Substitutions in a nanobody against an Hpt domain protein

The target is an Hpt domain protein from Comamonadaceae: MSQTPQPIYLSIERAMEFIGDANGVLSLLKTLQQTLSDDLPRLQELLDKGEVYAANRILHQLKGFTPVFCVDSLVELVVQVEGMSKHAEASELRTAYAQLSPQLEALRQEVLDHLSRHSAA

The starting nanobody and first reference, numbered sequentially: EVQVVESGGGLVQPGGSLRLSCAASGFNLGDNDVFLAWYRQAPGNQHERVAIIIFRGFSYYRDSVKGRFTISRDNAKNTGYLQMNSLKSEDTAVYYCATGDLRYYRRGPESFYWGQGTQVTVSS

Folding the sequences together gives this model.
Amino acid sequence: MSQTPQPIYLSIERAMEFIGDANGVLSLLKTLQQTLSDDLPRLQELLDKGEVYAANRILHQLKGFTPVFCVDSLVELVVQVEGMSKHAEASELRTAYAQLSPQLEALRQEVLDHLSRHSAA
Amino acid sequence: EVQVVESGGGLVQPGGSLRLSCAASGFNLGDNDVFLAWYRQAPGNQHERVAIIIFRGFSYYRDSVKGRFTISRDNAKNTGYLQMNSLKSEDTAVYYCATGDLRYYRRGPESFYWGQGTQVTVSS
Repeated sequence: MSQTPQPIYLSIERAMEFIGDANGVLSLLKTLQQTLSDDLPRLQELLDKGEVYAANRILHQLKGFTPVFCVDSLVELVVQVEGMSKHAEASELRTAYAQLSPQLEALRQEVLDHLSRHSAA
Repeated sequence: EVQVVESGGGLVQPGGSLRLSCAASGFNLGDNDVFLAWYRQAPGNQHERVAIIIFRGFSYYRDSVKGRFTISRDNAKNTGYLQMNSLKSEDTAVYYCATGDLRYYRRGPESFYWGQGTQVTVSS
């Protein structure tokens, strides 16, 4: 029987240091959940179409907010892929994003799991 | 060189309003990896964060000012604002604008770019 895993990419400790209270952290995570649910499919669609500039804009947003609540390893990978997106061709960017995408999807799921355990009415 | 300058402080009666401004130069307040915050310090108290704004306009407020204060920024002017409504005597303090890179926020307040402060006094 497997144990429920601890979050790998989400850091509630960092979010708490930033916000300062549990209700504020939940509010931030609700915003994050919606943002990831909207932006991750769009980012994949843009990359499939070769729309590198538009993909860069989404990656730039991810770079801006992941330091608040993500572990350093994910933050650093987002920074690396965002930096690459400024000058790489679409095929190179898709390859780099393929390494990042599973971690962002895991983050999205970890946020959703946290919210479901801590839902307030 | 990065500079941050506050303005808009003054003397106001209880229930009044003020708008503080935070003009920045040497970097872009509109970058998604930049935070803007307002802190205040009253005599005998420690610095406290009043409001913070980050990417996409996500903002968060100290409970004592929630609903009365609004933080915002105008990227075209590279300027942040704190709209202060329904002011109370306990809001009397020096108000400081702070900004910096979100990636280094956890290093603490000494890593921020600070203004010199603007006095807000709420009294009859």

All structures and effects on binding here are computed predictions, not measurements.

1. According to the prediction, D33H, R56H and Y60K make the binder far worse at holding the target. In the reference, D33 forms a salt bridge with target K63, R56 rests against target Q61, and Y60 lies on target I19, D21 and G24, hydrogen bonding to D21. The variant cannot be placed reliably, so its contacts are unknown.

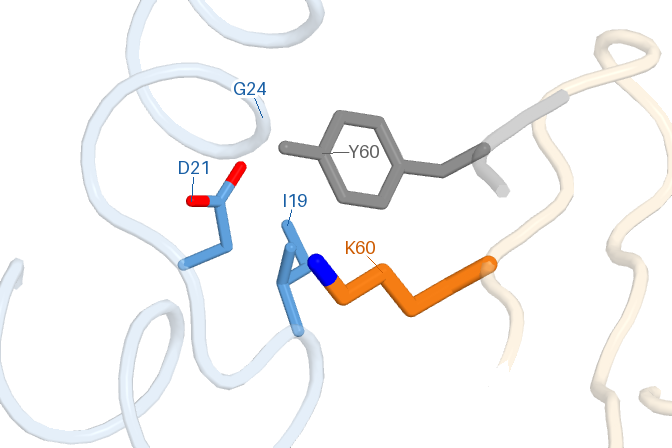
Y60K beside target I19, D21 and G24, with the old side chain gray, the new one orange and target residues blue. Here and below, any dashes link polar atoms that lie close in one sampled model; some don't hold up in repeat predictions, and the text doesn't count them.

2. In the R56G, F58Q and Y60N variant, the binder's predicted hold is weaker. The binder shifts: G56 loses target Q61, Q58 keeps target L28 but loses I19 and T31, and N60 reaches only target I19. Small polar groups probably cover this nonpolar patch less well than rings.

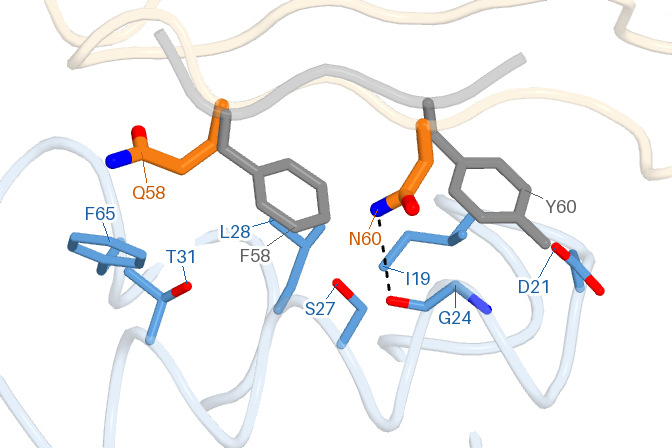
Y60N and F58Q near target I19, D21, L28 and T31.

3. For R56H with R106Q, modelled binding shows a loss relative to the reference. H56 only grazes target Q61. Q106 removes a positive charge near target R14 but gives up a salt bridge to target E17. Added contacts from binder N32, F55 and F58 apparently do not compensate.

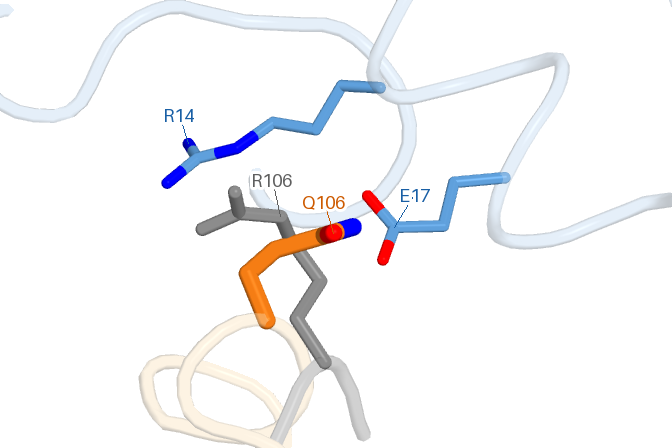
R106Q with target R14 and E17.

4. The prediction is that F55W and L102F leave the binder much worse at holding the target. In the reference, F55 meets target F65, and L102 touches target F18 and V68. The larger replacements may crowd these sites, though there is no dependable structure to confirm it.

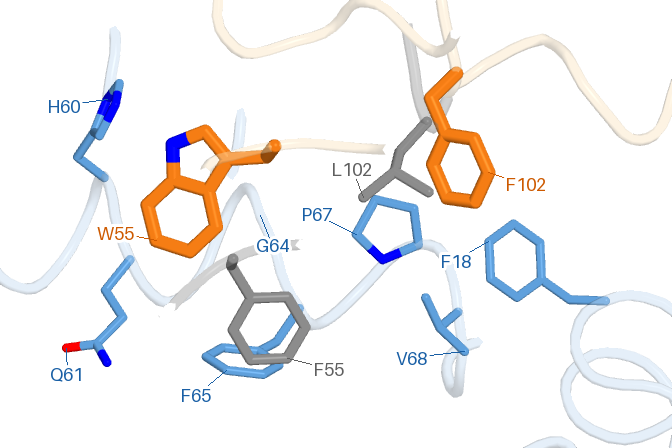
L102F and F55W near target F18, F65 and V68.

5. With N32I, F55L and F58R, the computed hold is about unchanged, and the reference stays. I32 adds target G64 to its contacts, while L55 adds target L28 and G64. R58 loses target I19 and T31, and binder R49 loses a hydrogen bond to the target backbone. Gains and losses plausibly cancel.

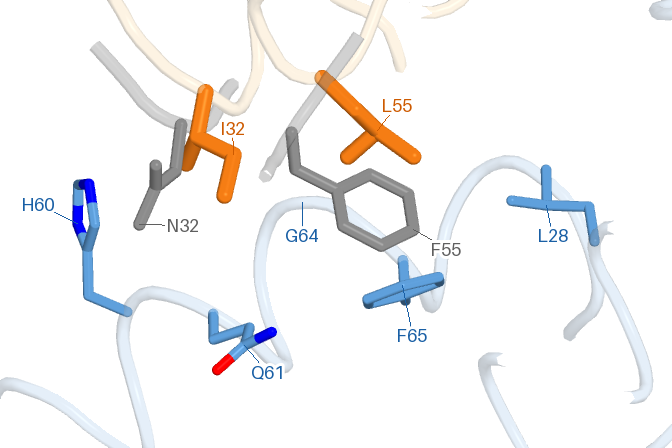
F55L and N32I near target L28, H60, Q61, G64 and F65.

6. Predicted binding for I54M, F58R and Y60I falls far below the reference. These substitutions replace CDR2 side chains that cover target F18, I19 and L28, and no trustworthy placement emerges. Since design 5 tolerates F58R, the other substitutions or the combination may be responsible.

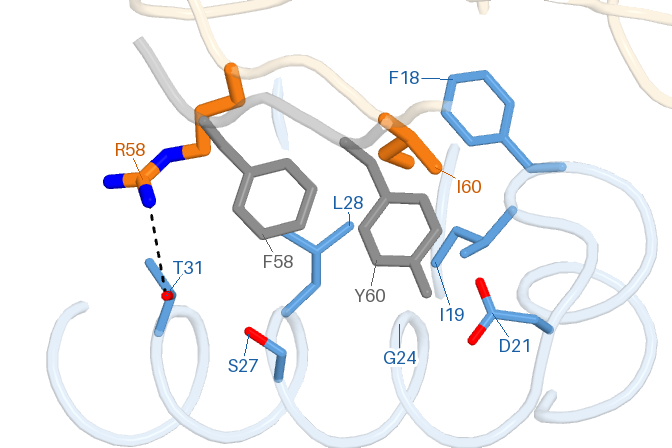
Y60I and F58R near target F18, I19, L28 and T31.

7. According to the prediction, G30S and L102K make the binder better at holding the target. Like the leucine, K102 in CDR3 touches target F18, but it trades target V68 for P67 and hydrogen bonds to the backbone of target G64. Binder I54 picks up V68. Lysine's nonpolar stem and polar tip may suit this site, although S30, which like the glycine lacks a steady contact, could also contribute. Both substitutions enter the reference.

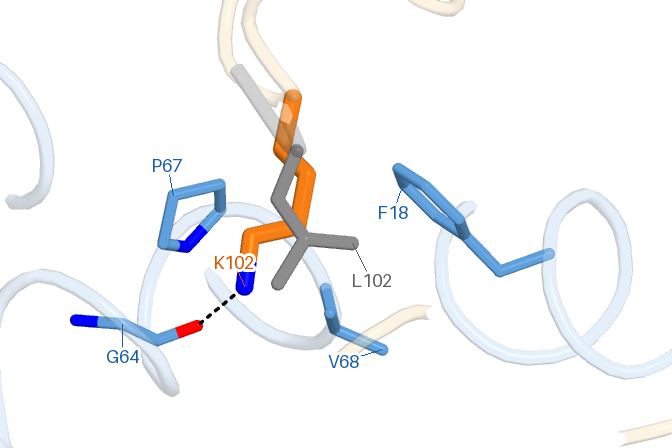
L102K with target F18, G64, P67 and V68.

8. In the P109I and F112L variant, the hold is predicted to be weaker. Neither CDR3 position consistently touches the target before or after, so contacts do not explain the loss.

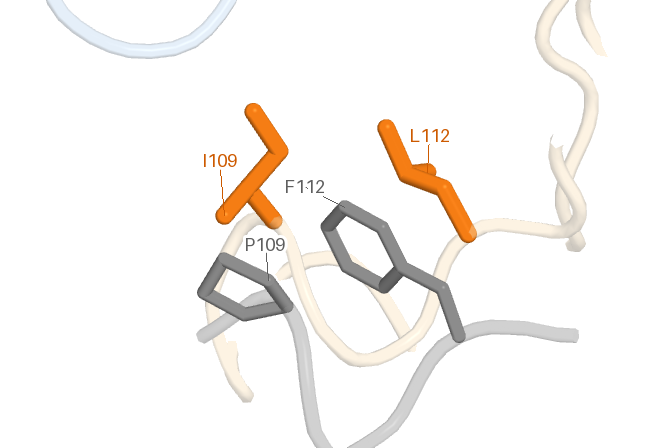
P109I and F112L, with no target residue close enough to draw.

9. For F58Y, R103Y and R106K, the computed result is a large loss of binding. In the reference, F58 lies against target L28 and T31, R103 meets target P67 and V75, and R106 forms salt bridges with target E13 and E17. The variant's position is uncertain, so the loss cannot be traced to any one contact.

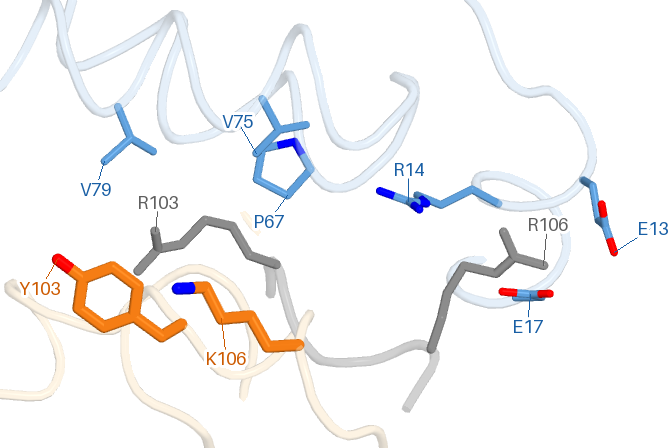
R106K and R103Y laid onto the reference's pose, near target E13, R14, E17, P67 and V75.

10. Y60D and Y105F are predicted to make the binder far worse at holding the target. F105 keeps the tyrosine's contact with target F18. D60, however, gives up target I19 and brings a negative charge close to target D21. Repulsion and lost packing are the likelier causes.

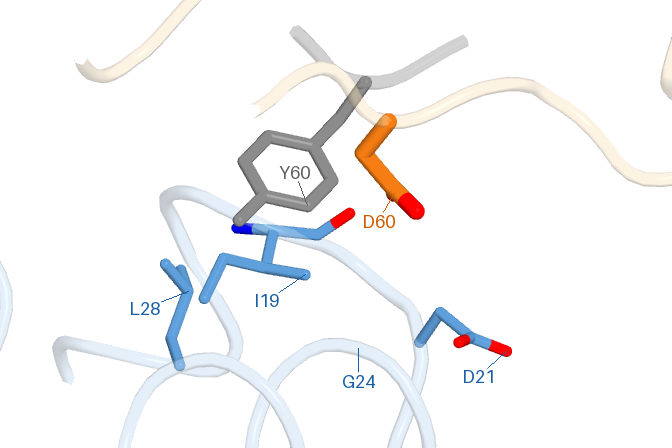
Y60D with target I19, D21, G24 and L28.

11. With F55Y and F58I, the modelled hold is much weaker. Y55 retains target F65 and adds G64. Where F58 sits against target L28 and T31, I58 merely brushes L28 and F65, suggesting that a short, branched side chain lacks the reach needed here.

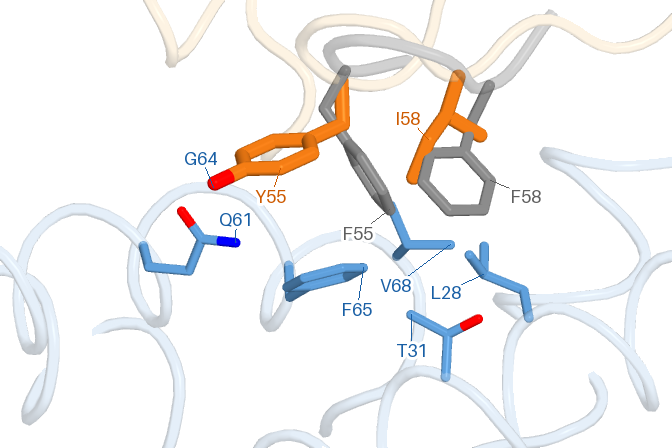
F55Y and F58I near target L28, T31, G64 and F65.

12. Predicted binding for L36M, Y60F and K102L shows a gain over the reference. Y60 touches only target I19 in that reference, whereas F60 nestles against target F18, I19 and L28. Dropping the hydroxyl may let the ring settle into this hydrophobic patch. L102 keeps target F18 and P67 but loses lysine's hydrogen bond, and binder position 36 has no steady contact either way. All three carry forward, their separate effects unresolved.

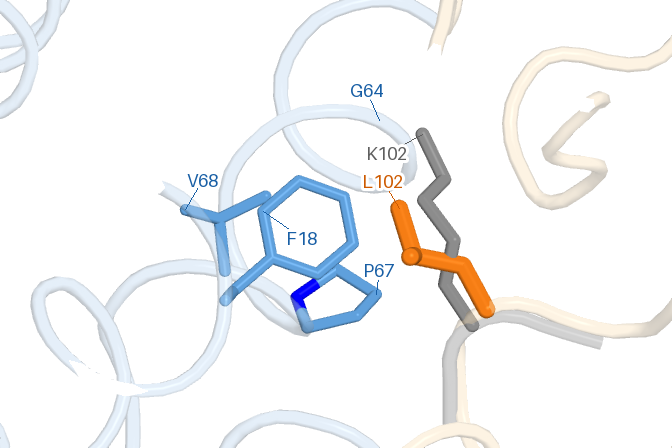
K102L with target F18, G64, P67 and V68.

13. According to the prediction, F60Y and L102I make the binder worse at holding the target. Y60 keeps target I19 and gains G24 but leaves F18 and L28, while I102 adds target V68. This fits a preference for phenylalanine at binder position 60, though isoleucine's different branching could also matter.

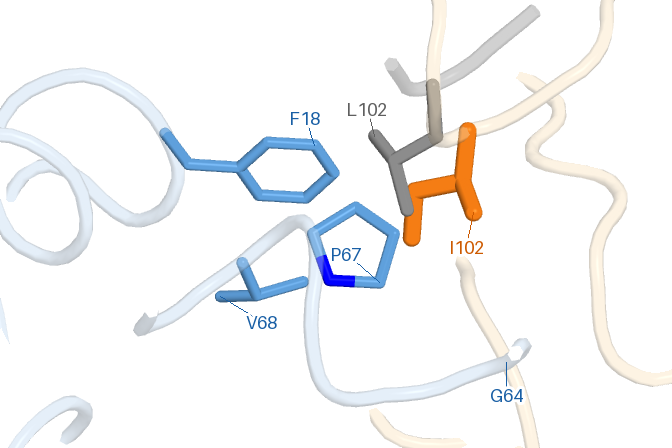
L102I with target F18, G64, P67 and V68.

14. In the N32Y, R56N and L102W variant, the expected hold is far weaker. Y32 hydrogen bonds to target K86 in place of the H60 backbone, W102 bonds to the backbone of target K63, and N56 loses arginine's bond to target Q61. The binder shifts, separating its I54 from target F18 and its F58 from target T31. The bulky rings may win their contacts at the expense of the overall fit.

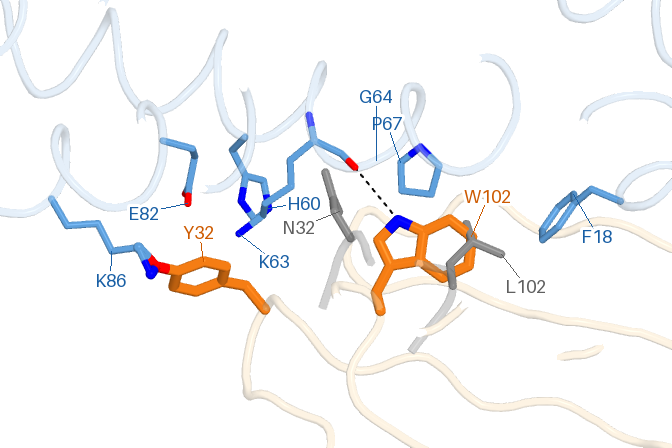
L102W and N32Y near target F18, H60, K63, P67 and K86.

15. For N32A with D101Y, computed binding improves on the reference, and both are kept. A32 stays against target H60 and hydrogen bonds to it through its own backbone, so asparagine's amide seems dispensable. Binder position 101 makes no lasting contact before or after, and binder R103 loses target V75. The contacts leave this gain largely unexplained.

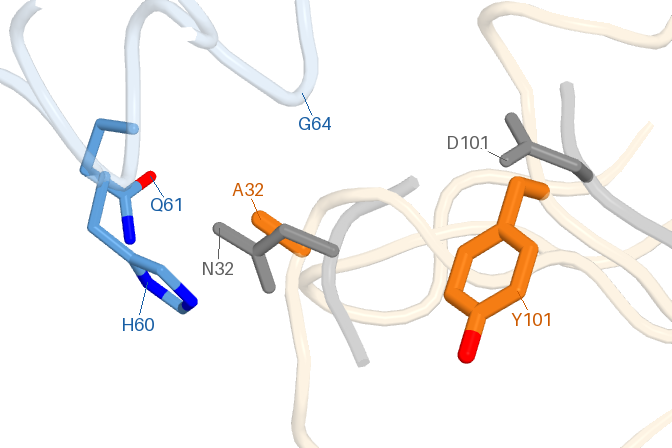
N32A and D101Y, with target H60, Q61 and G64.

Design 15 is the best overall. It carries G30S, N32A, L36M, Y60F and D101Y, and is predicted to bind far better than the start, with a confidently modelled interface.

Its sequence is: EVQVVESGGGLVQPGGSLRLSCAASGFNLSDADVFMAWYRQAPGNQHERVAIIIFRGFSFYRDSVKGRFTISRDNAKNTGYLQMNSLKSEDTAVYYCATGYLRYYRRGPESFYWGQGTQVTVSS

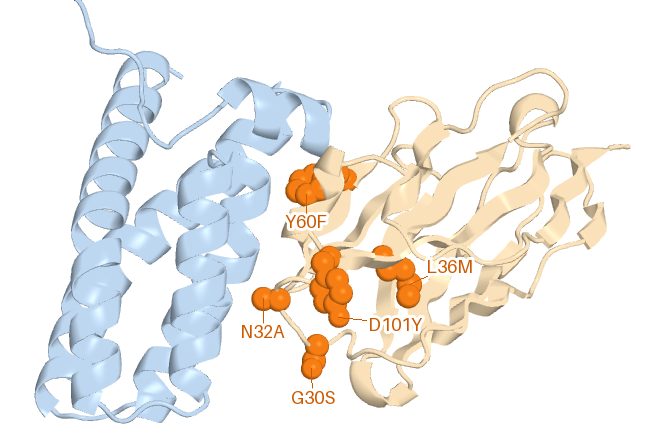
The final complex, with the target pale blue, the binder pale orange and side chains that differ from the start as orange spheres.

The predictions favor a binder that covers the target's hydrophobic surface. Binder I52, I54, F60, L102 and Y105 gather around target F18, while binder F55, F58 and F60 together cover target I19, L28, T31 and F65. Phenylalanine appears best at binder positions 58 and 60. Leucine and lysine both feature in improved designs at 102, and alanine suffices at 32, beside target H60.

Around this core, the favored design pairs binder D31 with target K63 and binder K66 with target D21 in salt bridges, and its R49 hydrogen bonds to the backbone of target F18. The predictions argue against charged or small side chains at binder position 60, short branched ones at 58 and aromatic ones at 102, and every design replacing R56 or R106 fares worse. Because the substitutions come in groups, each of these preferences remains an inference.